Binding this site on a Bacteroidales thioesterase domain-containing protein posed a mixed chemical problem: an exposed strand offered backbone hydrogen bonds, while the surrounding side chains ranged from greasy to acidic. The starting 66-residue minibinder laid a strand along that edge and a helix on the adjacent surface. Nothing here was measured; every structure and outcome was predicted.

Target: MEIKPETFKATLPVQIRFNDIDALGHINNNVYFSFFDLGKTNYFEVIKPASVSWIEGMIVLAHIDVDFFSPIYYKEKIVVDTKITKLGDKSGVFLQQIRSVKNDEVKCRCESVFVTYDADTQSSMRIPDVWRSVISKYEGVEL

Starting binder: HYRLRIVFELNPSLGLSKEQMKQLLKDVKEDFPDFDLDEELKKLDNPTIRYPGGNTDIIYTETERV

Predicted structure:
Amino acid sequence: MEIKPETFKATLPVQIRFNDIDALGHINNNVYFSFFDLGKTNYFEVIKPASVSWIEGMIVLAHIDVDFFSPIYYKEKIVVDTKITKLGDKSGVFLQQIRSVKNDEVKCRCESVFVTYDADTQSSMRIPDVWRSVISKYEGVEL
Amino acid sequence: HYRLRIVFELNPSLGLSKEQMKQLLKDVKEDFPDFDLDEELKKLDNPTIRYPGGNTDIIYTETERV
């Protein structure tokens, strides 16, 4: 299967730990989700305005779709690539991948829908205008 | 290659009720008309498998070989 090329500006090196490995030398599935979460955290840290603090509970992930193309082994040097591809009124779409640095091989790709969430009202909220502006500027397209 | 699908990944301390989760899915449908709301609501109404993962819960997963 040919994997569609995608271009990313946000890239985070991640380190595979001994405890991340199953008996066959592959990383465990739960570790993939931890790496994707680190990618999202890094994305917001890279783009955030200096006066804004990124606090957990600002988004909820609803509907996550992960394609696993090939296993990741302990010895591989990997990065998490992250971008936002769509923005709605209260939600958006992350596209992420884990990529092997040696040969630029895409090991897996994740598309996830996020909803901006207000913990005080326990409901969805509109994406703040400043975040919408910062995300669109970072990605270089009107989302 | 194979594909994994998840309805929700969320912090359990948020304390979201099923009705609150359904409303979040409806909000997604309003933003993205091609979102399959009926399928996601059906999955949420079925028995849910939760995986302990520290600060997050995975409410439902489905694996498909592609």
């Amino acid at each position: 299967m040919e994997i569609k090329p995608e271009t990313f500006k946000a890239t985070l090196p991640v380190q595979i730990r001994f405890n991340d490995i199953d008996a066959l030398g592959h990383i465990n599935n739960n570790v993939y989700f931890s790496f994707f979460d680190l990618g999202k955290t890094n994305y917001f840290e890279v783009i955030k305005p200096a006066s804004v603090s990124w606090i957990e509970g600002m988004i909820v992930l609803a509907h996550i779709d992960v394609d696993f193309f090939s296993p990741i082994y302990y010895k591989e040097k990997i990065v998490v690539d992250t971008k936002i591809t769509k923005l709605g009124d209260k939600s958006g779409v992350f596209l992420q991948q884990i990529r092997s640095v040696k040969n630029d091989e895409v090991k897996c790709r994740c598309e996830s829908v996020f909803v901006t969430y207000d913990a005080d009202t326990q409901s969805s909220m509109r994406i703040p205008d400043v975040w919408r502006s910062v995300i669109s500027k970072y990605e270089g397209v009107e989302l | 290659h194979y594909r994994l699908r998840i309805v929700f990944e969320l912090n359990p301390s948020l304390g979201l009720s099923k009705e609150q989760m359904k409303q979040l899915l409806k909000d997604v449908k309003e933003d993205f008309p091609d979102f399959d709301l009926d399928e996601e609501l059906k999955k949420l109404d079925n028995p849910t498998i939760r995986y302990p993962g520290g600060n997050t819960d995975i409410i439902y997963t489905e694996t498909e070989r592609v």

Each variant was built on the working design, the best so far, and its swaps were kept only where stated. Residues belong to the binder unless marked as the target's.

## Variant 1

L4Q/P12E changed a strand leucine lying against target F33 and F68, and a proline without lasting contacts. Predicted binding went down. The binder shifted, and Q4 merely grazed target I55. Lost strand pairing probably hurt, though neither swap was tested alone.

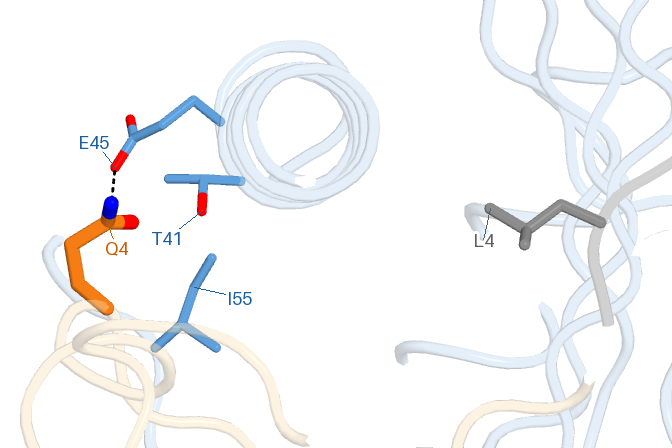
L4Q near target T41, E45 and I55, with the old binder overlaid on the new pose (old side chain gray, new orange, target residues blue). Throughout, dashed lines are the polar contacts of just the one model drawn; only those that persist from model to model count as bonds in the text.

## Variant 2

L14F/L16Y/E40M replaced two loop leucines on target Y117 and a helix glutamate hydrogen-bonded to target H63. Computed affinity fell. Y16 reached target V60, but F14 left target Y117, and M40 touched the histidine without bonding. The added bulk apparently did not repay those losses.

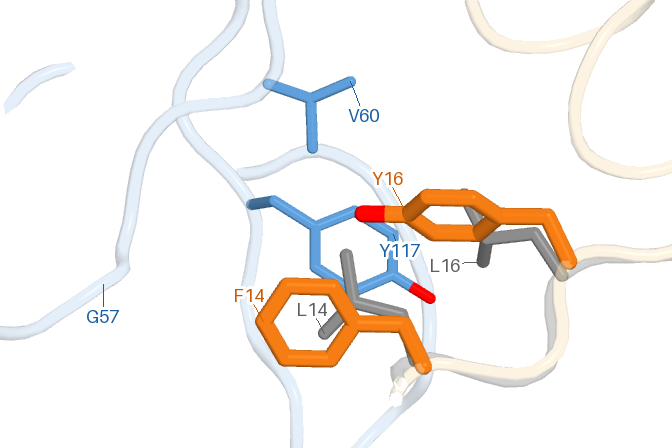
L14F and L16Y with target G57, V60 and Y117.

## Variant 3

F8L/L14M/L16N altered the loop where F8 touched target V60 and A62 and both leucines met target Y117. The modelled complex was likely looser. M14 preserved its contacts, but L8 left target V60 and polar N16 disengaged, suggesting poorer coverage of this hydrophobic patch.

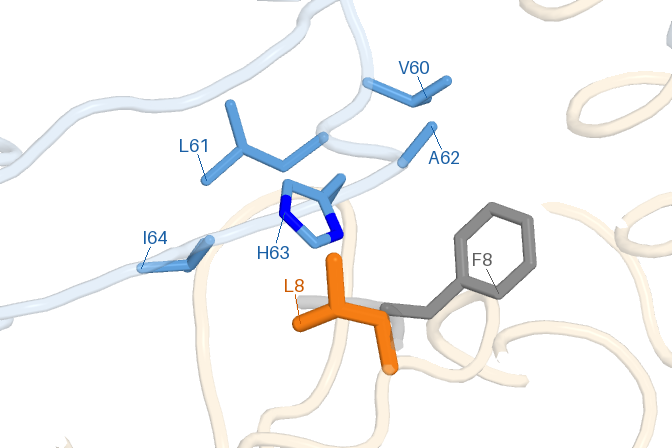
F8L beside the target strand from V60 to I64.

## Variant 4

L10V/V28L changed a loop residue skimming target V60 and a helix residue on target V113. The binder was expected to hold about as before. Both contacts survived, as seemed reasonable for such conservative swaps.

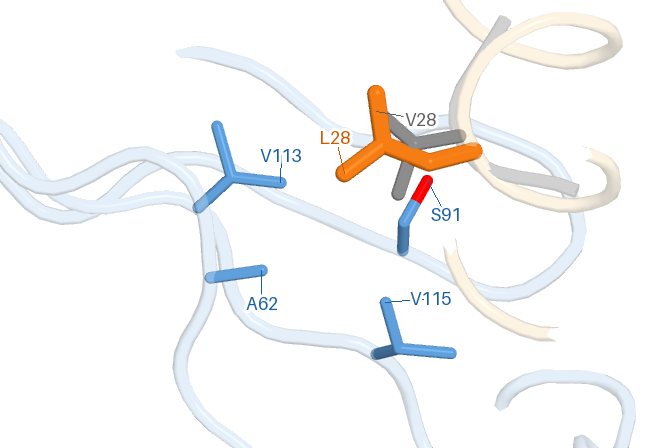
V28L among target A62, S91, V113 and V115.

## Variant 5

I6V/V28F shortened the strand residue against target F33 and I64 and enlarged the one on target V113. The prediction: a far worse binder. F28 added target S91 and V93, but the pose moved and V6 lost its contacts. Either a weakened strand anchor or crowding under the helix could have been responsible.

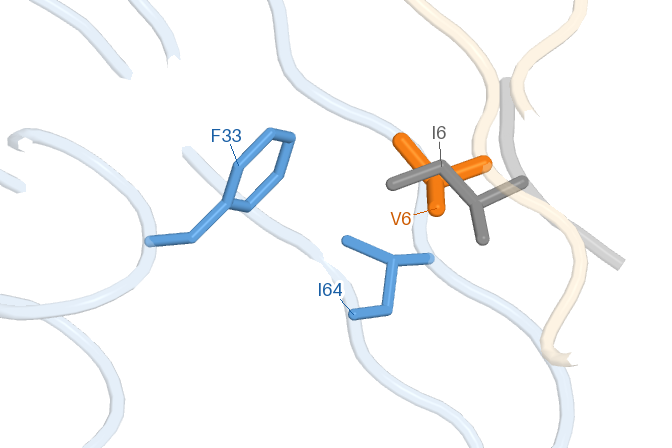
I6V with target F33 and I64.

## Variant 6

R3K/L25E replaced a strand arginine salt-bridged to target D67 and a helix leucine grazing target A62. The pair was notable for severely impairing predicted binding. The binder could not be placed reliably, leaving no contacts to interpret. A charge at position 25 may have disturbed hydrophobic packing.

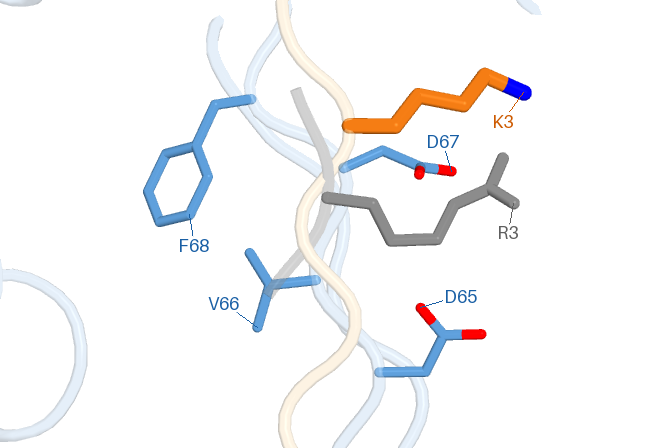
R3K with target D65, V66, D67 and F68.

## Variant 7

R3K/I6F/L14F changed the partners of target D67, F33 and Y117, respectively. Modelled binding dropped. K3 bridged target D65 and D67, and F6 still touched target F33 and I64, but its backbone pairing vanished and F14 moved to target M58. The larger rings may have forced the accompanying shift in pose.

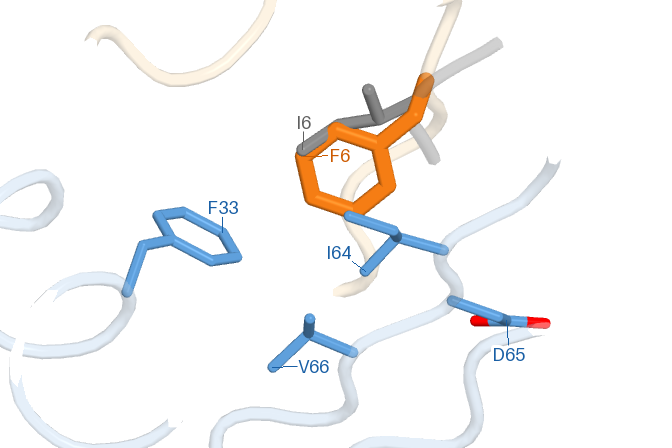
I6F with target F33, I64, D65 and V66.

## Variant 8

L4Q/L10Y replaced the leucine on target F33 and F68 and the one skimming target V60. In silico, affinity rose, and both swaps entered the working design. Q4 hydrogen-bonded to target N29 while retaining target F33 and the backbone bond to target V66; Y10 settled against target V60. Glutamine plausibly suited this partly polar spot, its methylenes packing while its amide bonded. Given variant 1, however, any benefit seemed to depend on the accompanying swap.

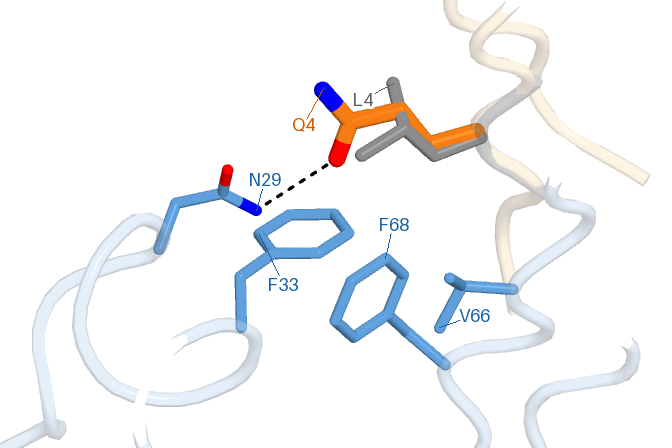
L4Q with target N29, F33, V66 and F68.

## Variant 9

F8L/N11P/L24I changed the ring on target V60 and A62, an unengaged loop asparagine, and a helix leucine on target Y117 and S124. The predicted complex was about as tight as before. L8 lost target V60, P11 found target M58, and I24 traded target S124 for V115. Gains and losses perhaps cancelled.

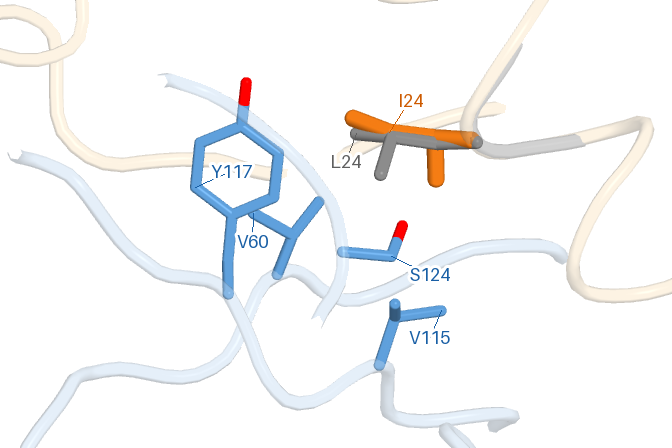
L24I with target V60, V115, Y117 and S124.

## Variant 10

R5T/S13K replaced a strand arginine salt-bridged to target D65 and a loop serine with no stable partner. The binder was expected to bind far less avidly. T5 only brushed the target, K13 stayed unengaged, and Q4 lost target N29 and F33. The strand's grip apparently loosened beyond the swapped position.

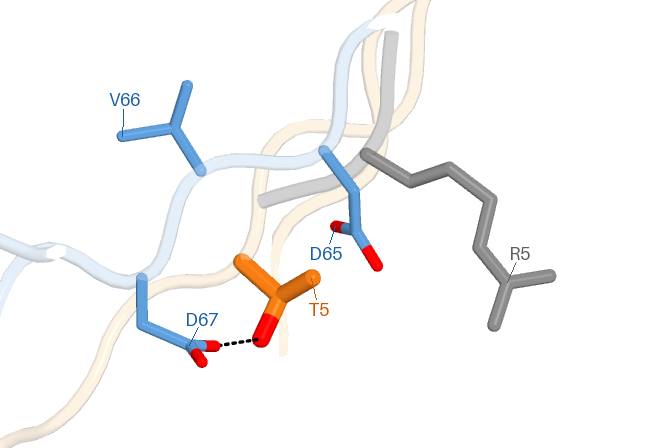
R5T near target D65, V66 and D67, with the old binder overlaid on the new pose.

## Variant 11

R5T/P52L/D57V changed that same partner of target D65 and two loop residues without steady contacts. The prediction: a better binder, so all three swaps were carried forward. T5 hydrogen-bonded to target D65, L52 lay against target N30 and F33, and V57 remained unengaged. Threonine's preference for strands or the new leucine packing might have helped; the salt bridge appeared dispensable here.

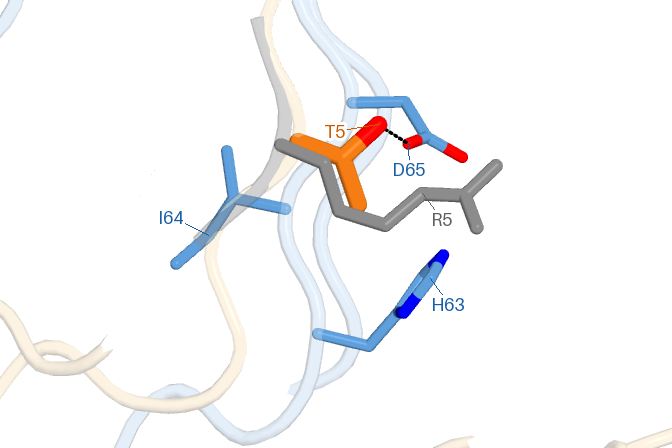
R5T with target H63, I64 and D65.

## Variant 12

F8L/S17T/Y51S replaced the ring on target V60 and A62 and two loop residues lacking regular target partners. This set impaired computed binding. L8 again lost target V60, while T17 and S51 gained nothing. Variant 9 had tolerated that loss, so either it was compensated there or the other swaps mattered here.

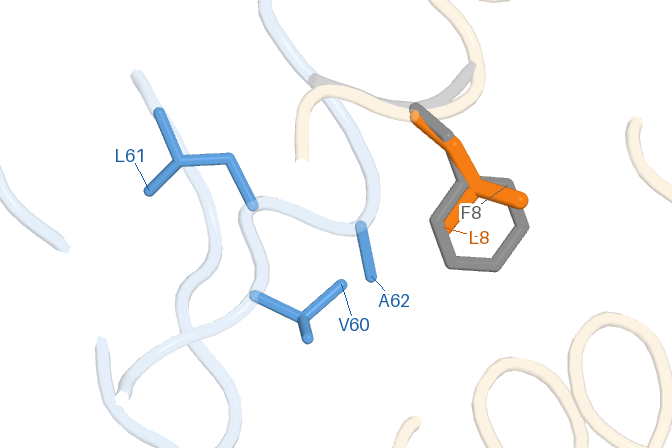
F8L with target V60, L61 and A62.

## Variant 13

L24F/L52P changed the helix leucine on target Y117 and S124 and the loop leucine on target N30 and F33. Predicted binding went up, and both swaps were kept. F24 spanned target V60, V115, Y117, S123 and S124. The restored P52 bonded through its backbone to target N30, and F8 gained backbone pairing with target A62, although Y10 left target V60. The broad ring probably filled its hollow better than leucine, but its contribution was not isolated.

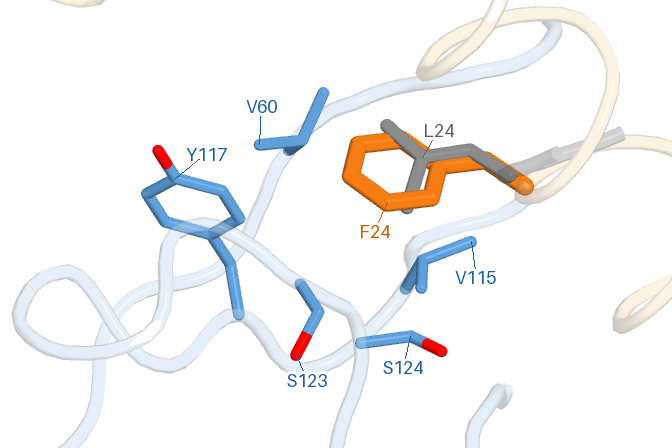
L24F among target V60, V115, Y117, S123 and S124.

## Variant 14

I49N/P52L replaced a loop isoleucine without lasting target contact and the proline bonded to target N30. Computed affinity fell sharply. L52 only grazed that asparagine, and N49 found no partner. These small changes hardly explained the drop; I49 may have supported the binder's own fold.

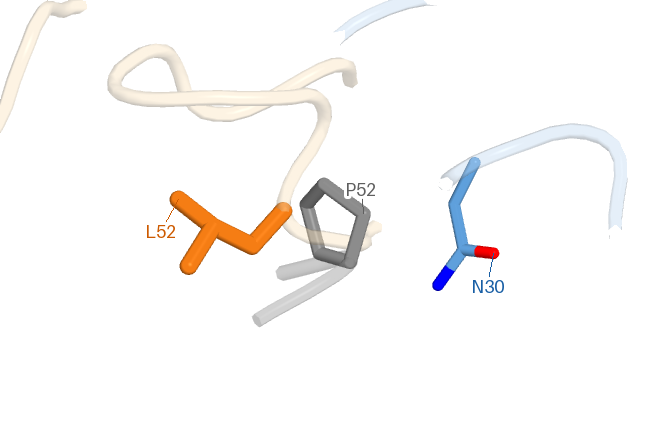
P52L beside target N30.

## Variant 15

Q20N/F24I shrank two helix residues, one bonded to the backbone of target Q122, the other covering the hollow around target V115. The modelled complex was likely much looser. N20 kept its bond, whereas I24 reached only target V115 and Y117. Reduced packing at position 24 seemed the likelier cause.

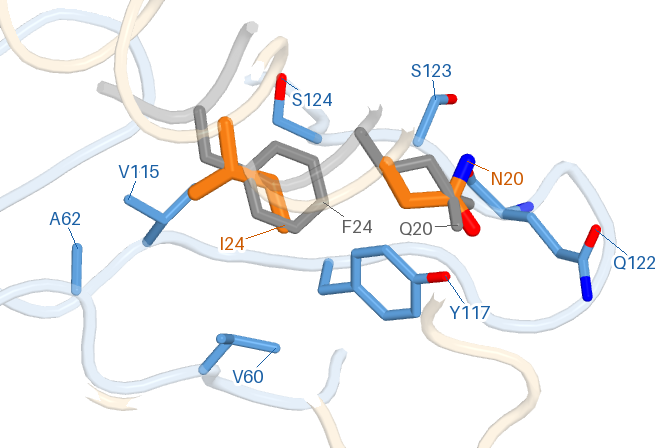
F24I and Q20N with target V60, V115, Y117 and Q122 to S124.

## Variant 16

Q20M/E40Y replaced the helix residues hydrogen-bonded to target Q122 and H63. The binder was predicted to hold far less avidly. Y40 still bonded to the histidine, while M20 rested on target Y117 and Q122 without a hydrogen bond. Losing that bond may have hurt, as may repulsion between binder D31 and target D89, now close together.

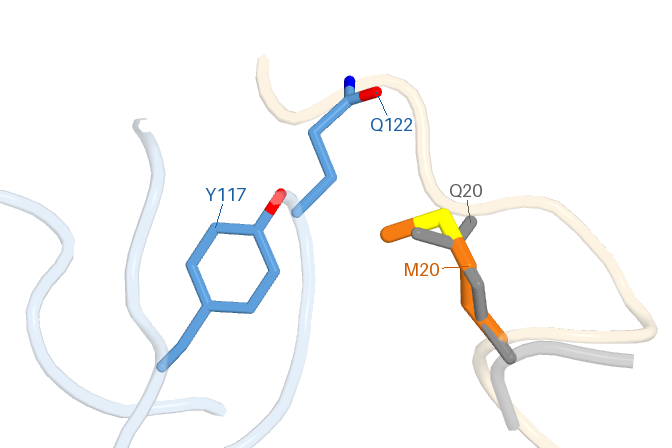
Q20M with target Y117 and Q122.

## Variant 17

S13K/E39K/P52L changed unengaged loop and helix residues along with the proline bonded to target N30. The combination weakened predicted binding. L52 regained target N30 and F33, neither lysine found a partner, and F8 lost its pairing with target A62. Similar leucine packing had accompanied a gain in variant 11, so the added positive charge or altered pairing might have been responsible.

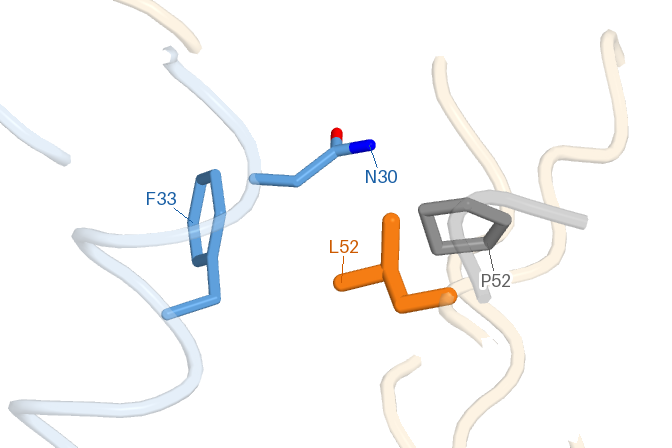
P52L with target N30 and F33.

## What the predictions favored

The best design was variant 13, carrying L4Q/R5T/L10Y/L24F/D57V. It was predicted to bind far better than the start, with a confidently modelled interface.

Final binder: HYRQTIVFEYNPSLGLSKEQMKQFLKDVKEDFPDFDLDEELKKLDNPTIRYPGGNTVIIYTETERV

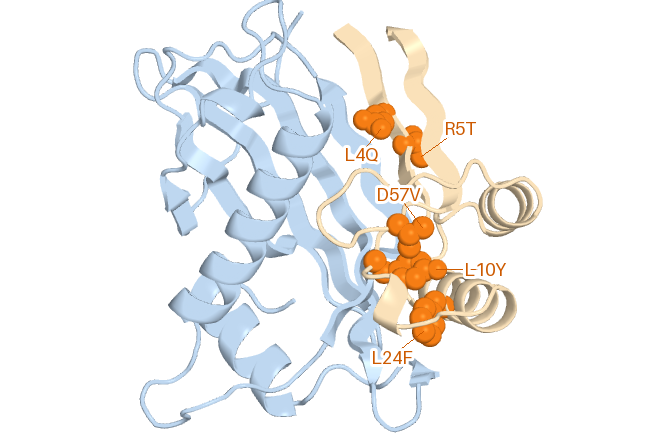
The final complex, with the target pale blue, the binder pale orange and side chains differing from the start as orange spheres.

The predictions favored a binder paired backbone to backbone with the target edge from L61 to F68. Along it, they favored side chains matched to their neighbors: arginine at 3 for target D67, an amide at 4 for target N29, a hydrogen-bonding group at 5 for target D65, and isoleucine at 6 against target F33 and I64.

Beside the strand, they favored hydrophobic residues at 8, 14 and 16 and an aromatic ring at 24, together covering target V60, V115 and Y117. Polar Q20 and E40 bonded to target Q122 and H63, while D31 and F32, never varied, held the target loop around G88.

Changes to avoid, all judged in combinations, included resizing I6, shrinking F24, placing a ring at 14, removing the amide at 20, and making positions 16, 25 or 49 polar. Extra side-chain contact was not favored when it came with a displaced binder.